# A nanobody interface with the protease Prp

The target is the ribosomal processing cysteine protease Prp from Staphylococcaceae.

Target sequence: MVEIEIKKSNINQIERITMRGHADYDVHGQDIVCAGASAVVFGSTNALFELTDGKVSVEQDPNGGYLKIEILEFDERADLILNSMIISLKTIEESYQEYIKISYK

Starting nanobody, numbered sequentially along the chain: QVQLQESGGGLVQPGGSLRLSCAASGFISNFGAFIWVRQAPGEGREWVSSIWLRVGKGYYADSVKGRFTIARDNVKNTLYLLMDSLKSDDTAVYYCARQDIFFRYDSWGQGTQVTVSS

The two are predicted to dock like this:
């Protein structure tokens, strides 16, 4: 299962996005969901880097299957890109609820 | 398929510098990231640094931030880790890896030993 955790501030600004999960090639629906979610996250993260000077940190795991993006300083363009990413991930979740879960803190 | 080969490790004194290399053979896409991880004797692996290939932007673990620099040479298909102000805690085997579309590390090198001691 791909798990996505979103932390927002009191004024509804994204502060952190954490993605966890693994591809299991034995499960057809899980492979498709993992590839789709990864494409959305990597694509949106690259857009964030190219289109904004946003102050973000990225943390990864030595064994893979983990990405944390923290917003160090609010940037309206970065926040818009990240909300667009979340909408795309929710679109996947609506059809593949057993393979992807989005939660808020 | 991508094959990775780390090199450039060695014995250095505290405060010294090293440049590690990760030579890649085969196709390297701009999708995703390359990473450096390290493993000290008796410890689990620790993420050290990543470079996001499309934009060439590097990120670092807090333990190495300000001392290490990740870079790439697309012409030579080579990833670098420049390590400055080395400490004994940096003693480890260093590995490079490629992250795939499935959010996994699908290509690993053999590792290169870095030893920091007086």
């Amino acid at each position: 299962m791909v798990e996505i955790e979103i932390k927002k501030s009191n004024i509804n600004q994204i502060e952190r996005i954490t993605m966890r999960g693994h591809a299991d090639y034995d499960v057809h629906g899980q492979d498709i969901v993992c590839a789709g979610a990864s494409a959305v996250v990597f694509g949106s993260t690259n857009a964030l880097f190219e289109l904004t000077d946003g102050k973000v940190s990225v943390e990864q795991d030595p064994n893979g299957g983990y990405l944390k993006i923290e917003i160090l300083e609010f940037d309206e363009r970065a926040d818009l890109i990240l909300n667009s990413m979340i909408i795309s991930l929710k679109t996947i979740e609506e059809s593949y609820q057993e393979y992807i879960k989005i939660s808020y803190k | 398929q991508v094959q990775l080969q780390e090199s450039g490790g060695g014995l250095v004194q505290p405060g010294g510098s090293l440049r590690l290399s990760c030579a890649a053979s085969g196709f390297i896409s701009n999708f995703g990231a390359f990473i450096w991880v390290r493993q000290a004797p008796g410890e689990g692996r620790e993420w050290v640094s990543s470079i996001w290939l499309r934009v060439g932007k590097g990120y670092y673990a807090d333990s190495v931030k300000g001392r290490f620099t990740i870079a790439r040479d697309n012409v030579k298909n080579t990833l670098y880790l420049l390590m400055d102000s080395l400490k004994s805690d940096d003693t480890a085997v260093y590995y490079c890896a490629r992250q795939d579309i499935f959010f996994r590390y699908d290509s690993w090198g053999q590792g290169t030993q870095v030893t920091v001691s007086s």

All structures and binding effects here were computed, so experiments might show something different.

## CDR2 and the neighbouring CDR1

The first variant carried Arg54Leu in the binder's CDR2, where the arginine lay against target Asn46 and formed a salt bridge with target Glu50. The prediction for Arg54Leu was that it was probably a neutral change. Leucine kept the Asn46 contact and lost Glu50, suggesting that the salt bridge contributed little, as is common when water competes for the charges. The starting design remained the current lead.

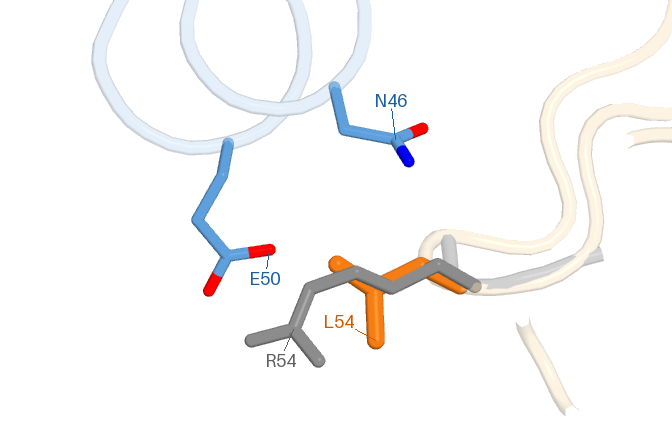
Arg54Leu beside target Asn46 and Glu50, with the old side chain gray, the new one orange and target residues blue. These views use one predicted model apiece and draw its polar contacts as dashes; the text counts only contacts that most of the models share.

Ser50Tyr/Tyr59Ile replaced a serine hydrogen-bonded to target Gln60 and a tyrosine resting on target Phe49, Ser57 and Val58. Predicted affinity afterwards stood far below that of the current lead. The binder could not be placed reliably on the target. Crowding at position 50 or loss of the aromatic surface at 59 might have been responsible.

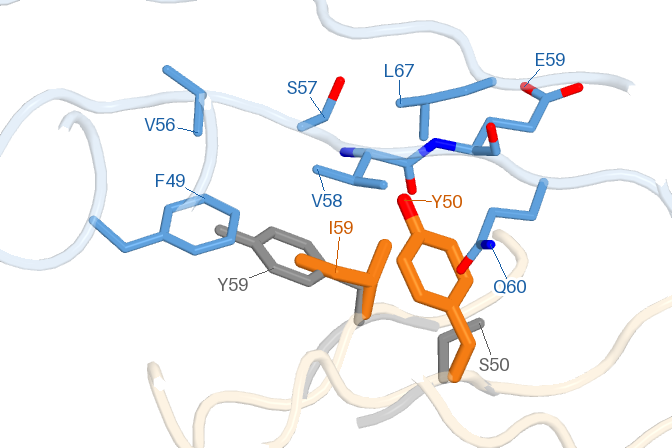
Ser50Tyr/Tyr59Ile overlaid on the earlier design's pose, near target Phe49, Ser57, Val58 and Gln60.

Trp52Lys/Tyr59Thr changed the same tyrosine along with a tryptophan that touched target Phe42, Thr45, Phe49, Val58 and Leu67. When it came to this pair, modelled binding got much worse. Again no trustworthy complex emerged. Burying a charge in that largely hydrophobic patch would be costly, although the shorter side chain at 59 could also have been to blame.

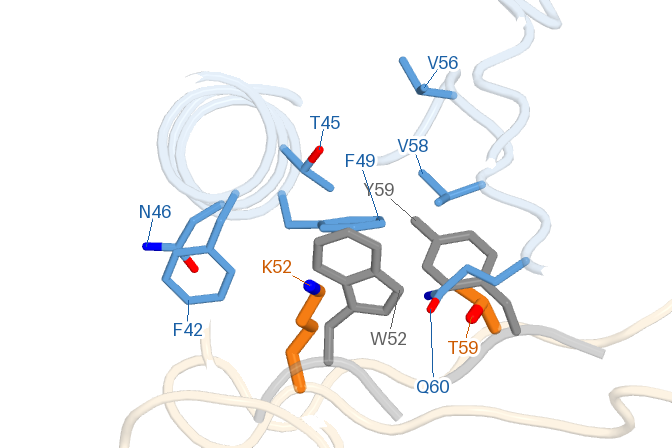
Trp52Lys/Tyr59Thr with target Phe42, Thr45, Phe49 and Val58.

Ile35Leu altered a CDR1 residue that only grazed target Gln60. This was predicted to be a neutral change, and it was not kept. Leucine made the same marginal contact, so the branching of this side chain seemed to matter little.

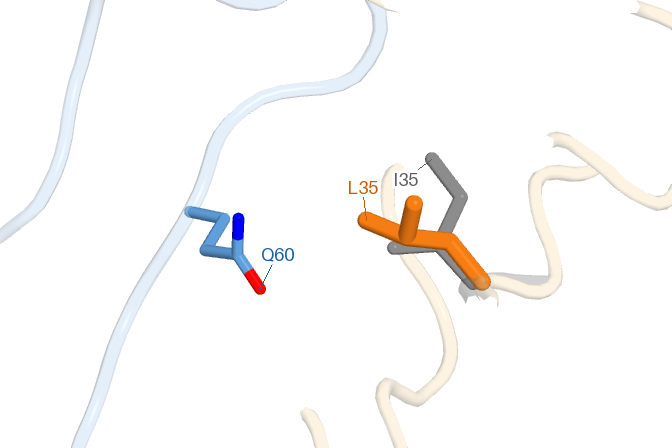
Ile35Leu next to target Gln60.

## The loops around target Ser38 and Phe42

Arg54Leu/Ile101Asn again removed the salt bridge to target Glu50, and also replaced a CDR3 isoleucine that just brushed target Ser38. Computed affinity stood far above that of the current lead, and this variant took its place.

Leu54 touched target Asn46, while Asn101 lay loosely against target Tyr25, Ser38 and Phe42. Binder Trp52 gained a hydrogen bond to target Gln60. Since Arg54Leu alone had been neutral, Ile101Asn probably supplied the gain. Its faint contacts did not explain so large an effect, but a polar side chain may have suited a partly exposed position or favored a better loop shape.

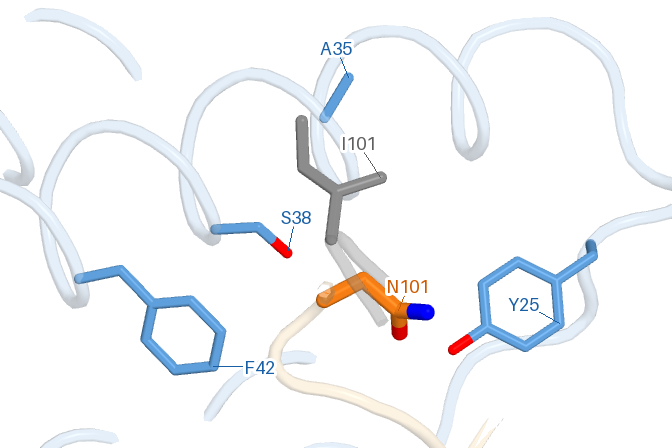
Ile101Asn among target Tyr25, Ala35, Ser38 and Phe42.

Trp52Phe/Phe102Ala reduced the size of both side chains. Trp52 had occupied the hydrophobic patch and bonded to target Gln60, while Phe102 had touched target Met19, Arg20, Ser38, Gly65 and Tyr66. Predicted binding got better, and both changes entered the current lead.

Phe52 lost the hydrogen bond but covered target Phe42, Thr45, Phe49 and Val58. Ala102 kept a backbone hydrogen bond to target Ser38 and sat against Phe42. Less bulk may have let the loops settle more comfortably, though neither change could be credited separately.

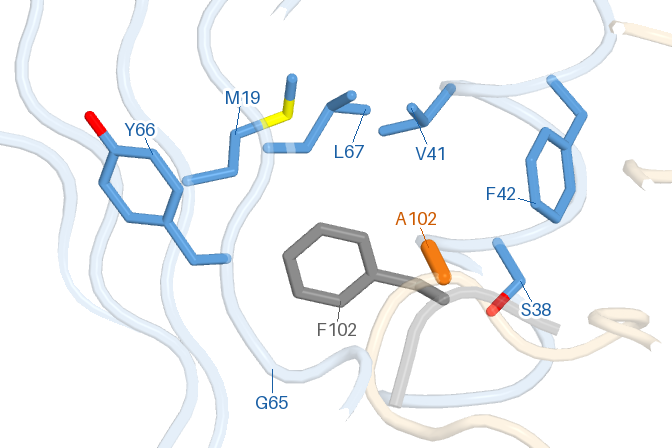
Phe102Ala with target Met19, Ser38, Phe42, Gly65 and Tyr66.

Phe31Met/Gln99Tyr changed a CDR1 ring lying on target Ala39 and Phe42, and a CDR3 glutamine that touched Phe42 and hydrogen-bonded to target Gln60. The expected result was a much worse binder. Met31 no longer reached Ala39, and Tyr99 met Gln60 without bonding to it. Either loss could have mattered, and new hydrogen bonds from binder Asn101 evidently did not compensate.

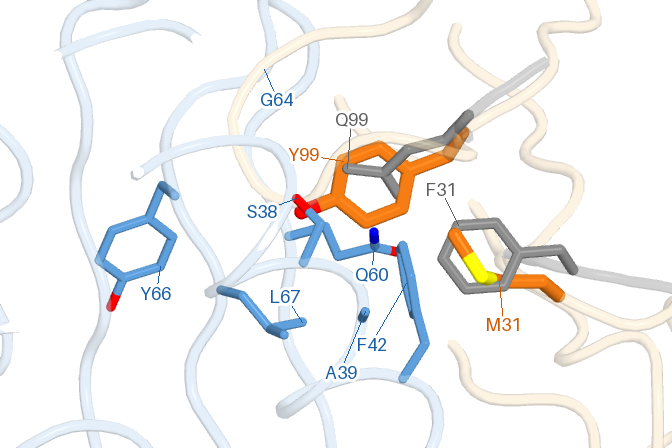
Phe31Met/Gln99Tyr near target Ala39, Phe42 and Gln60.

Asn101Ser shortened a residue in light contact with target Tyr25, Cys34, Ser38 and Phe42. Predicted affinity stood about level with that of the current lead, which kept its asparagine. Serine still skimmed target Tyr25, Ser38 and Phe42, consistent with a position that accepted either small polar residue.

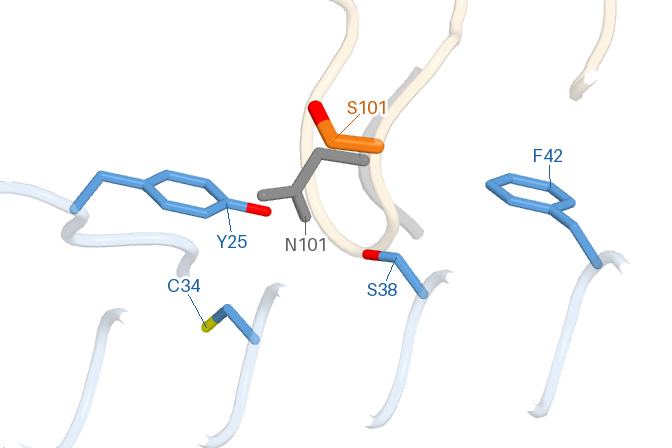
Asn101Ser beside target Tyr25, Cys34, Ser38 and Phe42.

## CDR3 and the target loop from Asp61 to Gly65

Tyr105Phe removed the hydroxyl from a tyrosine that hydrogen-bonded to the backbone of target Asp61 and lay along target Pro62, Asn63 and Gly64. With this change, modelled binding got worse. Phenylalanine preserved the packing and added a backbone hydrogen bond with Asn63, but the bond to Asp61 was gone. The hydroxyl therefore appeared useful in its own right.

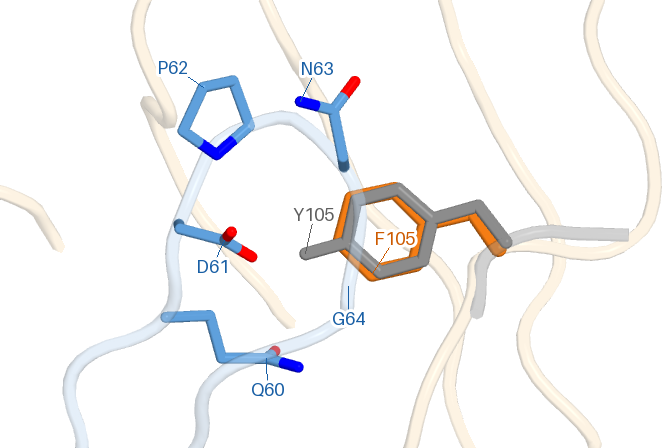
Tyr105Phe against target Asp61, Pro62, Asn63 and Gly64.

Arg104Lys/Tyr105Trp enlarged that same ring and replaced an arginine whose backbone bonded to that of target Gly64. The prediction marked this as a far worse binder. Lys104 touched target Tyr25, and Trp105 spread from target Asp61 to Gly64, but the hydrogen bonds to Asp61 and Gly64 disappeared. Aromatic surface apparently could not substitute for well-placed polar contacts, although the changes were not separated.

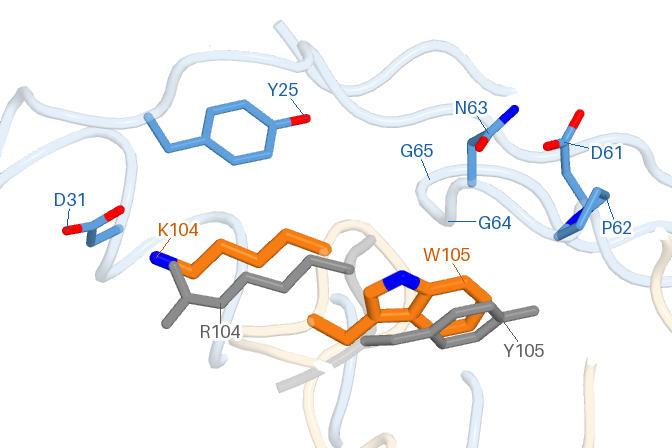
Arg104Lys/Tyr105Trp with target Tyr25 and the loop from Asp61 to Gly65.

Tyr105Leu put an aliphatic side chain in place of the ring lying along the target loop. Computed affinity stood far below that of the current lead. Leucine reached only target Gly64. Binder Trp47 also lost contact with target Asp61, and binder Arg104 lost its backbone bond. The larger penalty than with phenylalanine suggested that the flat ring helped organize this whole region.

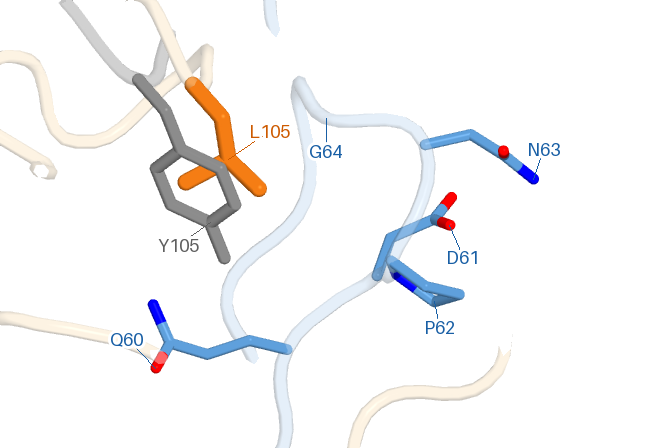
Tyr105Leu alongside target residues Gln60 to Gly64.

Phe103Ile replaced a ring nestled among target Val2, Gly21, Cys34 and Ala37. Here, predicted binding got worse. Isoleucine kept most of those neighbours but lost Ala37. It gained a backbone bond with target Gly65, while binder Arg104 lost its bond with target Gly64. The shorter, branched side chain probably filled the pocket less well.

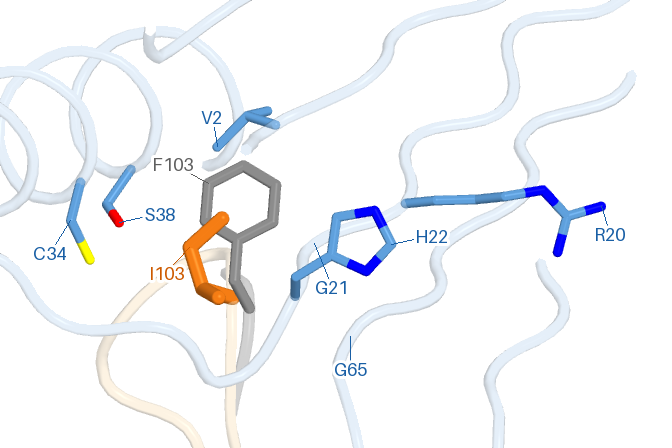
Phe103Ile among target Val2, Gly21, Cys34 and Gly65.

## The target's helical face from Ser38 to Phe49

Phe52Leu changed the CDR2 ring that covered target Phe42, Thr45, Phe49 and Val58. The variant was predicted to be a better binder and became the current lead.

Leucine itself touched only target Thr45 and Phe49, but new hydrogen bonds joined binder Tyr59 to target Gln60 and binder Arg45 to target Asn63. A compact hydrophobic residue may have let the surrounding interface fit better, so the benefit of a change need not lie in its own contacts.

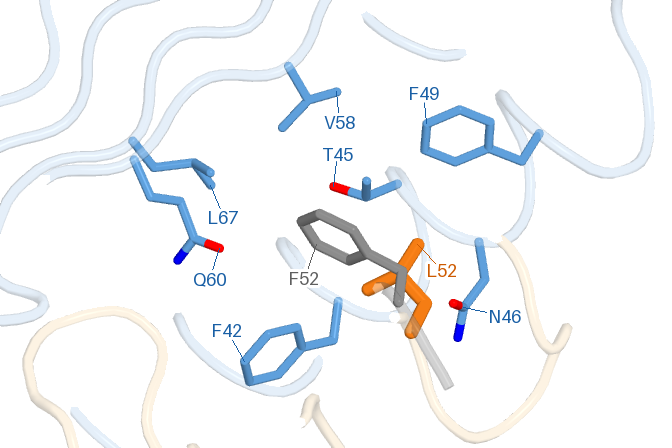
Phe52Leu facing target Phe42, Thr45, Phe49 and Val58.

Gly32Arg/Ile35Val altered CDR1 residues that scarcely reached target Phe42 and Gln60, respectively. Modelled affinity stood far below that of the current lead. Arg32 found no stable partner, Val35 remained marginal, and binder Phe31 came away from target Ala39 and Phe42. Glycine permits tight spaces and unusual backbone angles, so replacing it may have distorted the loop, but a contribution from valine could not be excluded.

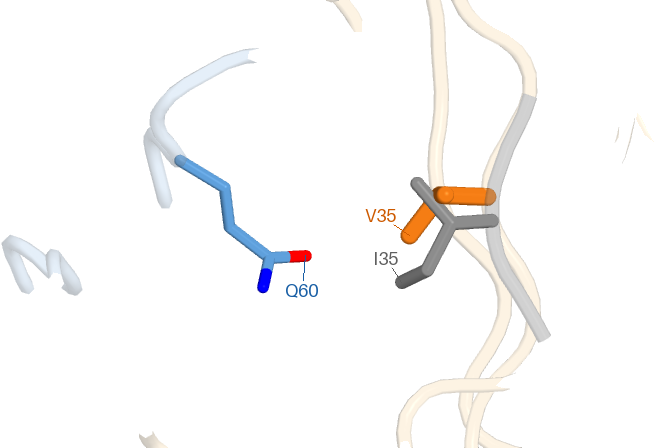
Ile35Val next to target Gln60.

Asn101Ser was then made in the Leu52 background, where the asparagine hydrogen-bonded to target Tyr25. Predicted binding stayed about where it was, and Asn101 was retained. Serine bonded to both Tyr25 and target Ser38, while binder Ala102 lost contact with target Phe42. The two polar residues again seemed interchangeable.

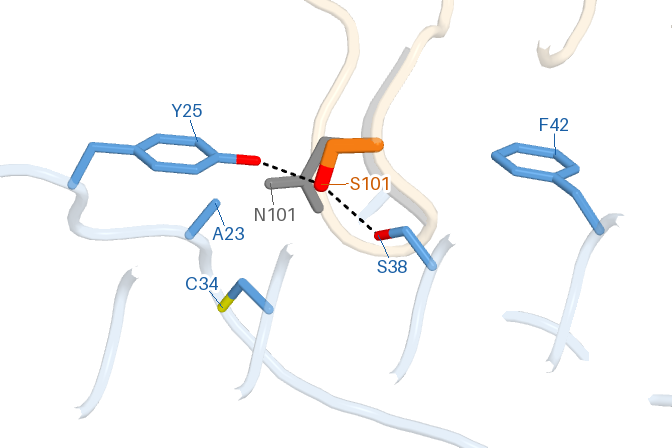
Asn101Ser with target Tyr25, Ser38 and Phe42.

## Contacts around target Gln60 and Gly64

Val55Leu/Tyr105His changed a CDR2 valine touching target Asn46 and Glu50, together with the tyrosine bonded to target Asp61. The computed outcome was a much worse binder. Leu55 kept the valine's partners. His105 touched target Asn63 and bonded to the backbone of Gly64, but lost Asp61 and Pro62. Earlier single changes made position 105 the likelier cause, without clearing Leu55.

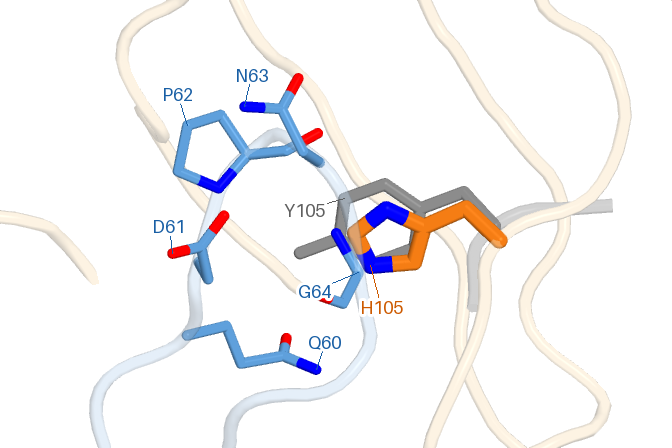
Tyr105His beside target Asp61, Pro62, Asn63 and Gly64.

Gln99Met/Arg104Glu replaced the glutamine bonded to target Gln60 and the arginine that now lay on target Tyr25 while bonding to Gly64. Predicted affinity stood below that of the current lead. Met99 still touched target Phe42 but made no bond to Gln60, and Glu104 exchanged the arginine's partners for target Ala23. Loss of the amide, reversal of the charge, or both could have caused the decline.

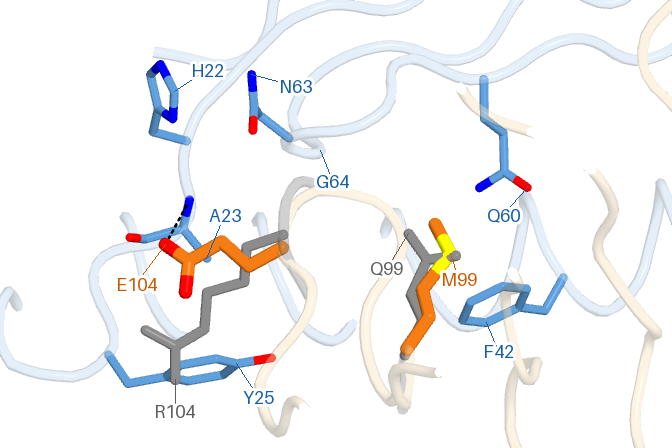
Gln99Met/Arg104Glu with target Ala23, Tyr25, Phe42, Gln60 and Gly64.

Gln99Leu/Arg104Glu altered the same partners of target Gln60, Tyr25 and Gly64. When it came to this combination, modelled binding got far worse than in the current lead. Leu99 touched target Phe42, Glu104 hardly reached the target, and binder Arg45 lost its bond to target Asn63. With Glu104 common to both variants, leucine appeared less suitable at 99 than methionine, whose unbranched shape is closer to glutamine's.

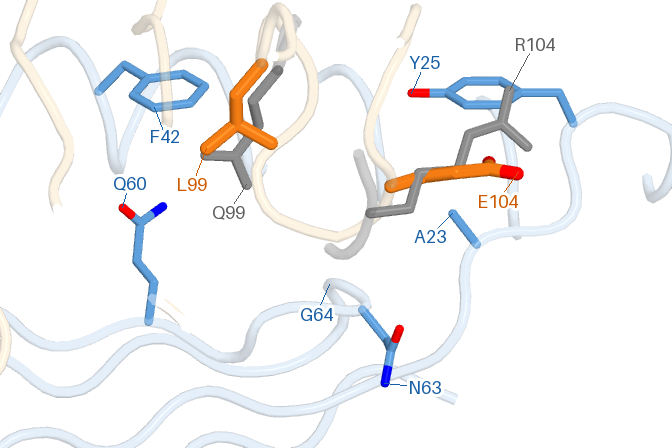
Gln99Leu/Arg104Glu near target Ala23, Tyr25, Phe42, Gln60 and Asn63.

## The interface as a whole

The best design carried Trp52Leu/Arg54Leu/Ile101Asn/Phe102Ala relative to the start. It was predicted to bind far better, and its interface was modelled with confidence.

Final sequence: QVQLQESGGGLVQPGGSLRLSCAASGFISNFGAFIWVRQAPGEGREWVSSILLLVGKGYYADSVKGRFTIARDNVKNTLYLLMDSLKSDDTAVYYCARQDNAFRYDSWGQGTQVTVSS

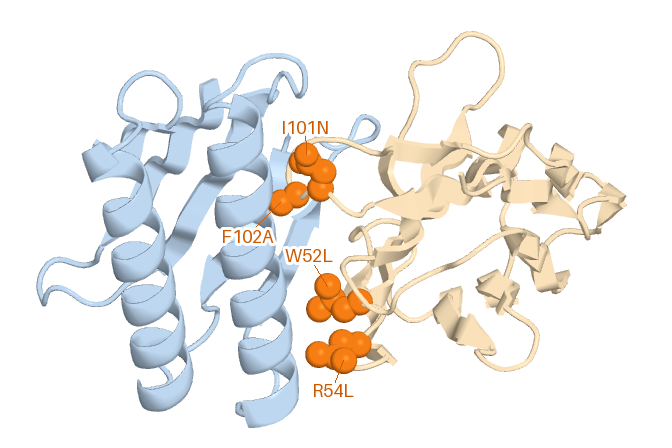
The whole final complex, with the target pale blue, the binder pale orange and side chains that differ from the start as orange spheres.

Against the target's helical face, the predictions favored hydrophobic packing without excess bulk. Binder Leu52 on target Thr45 and Phe49 was preferred to phenylalanine, while binder Phe31 and Ala102 covered target Phe42. Position 101 favored a small polar residue, asparagine or serine, near target Tyr25. Position 54 accepted leucine as readily as arginine.

Around the target loop, the predictions favored aromatic rings and specific hydrogen bonds. The clearest case was binder Tyr105, where both ring and hydroxyl appeared to count, and Phe103 was preferred to isoleucine in its pocket. Binder Ser50, Tyr59 and Gln99 bonded to target Gln60, and binder Arg104 held target Tyr25 and Gly64, although these positions were changed only in pairs. Framework residues Val37, Arg45 and Trp47 supported the target stretch from Glu59 to Asn63 and were never varied.

The predictions argued against replacing binder Tyr105 or putting isoleucine at 103. Less certainly, since the evidence came from paired changes, they disfavored a positive charge at 32 or 52, a negative charge at 104, bulk at 50, loss of the ring at 31 or 59, and loss of the amide at 99.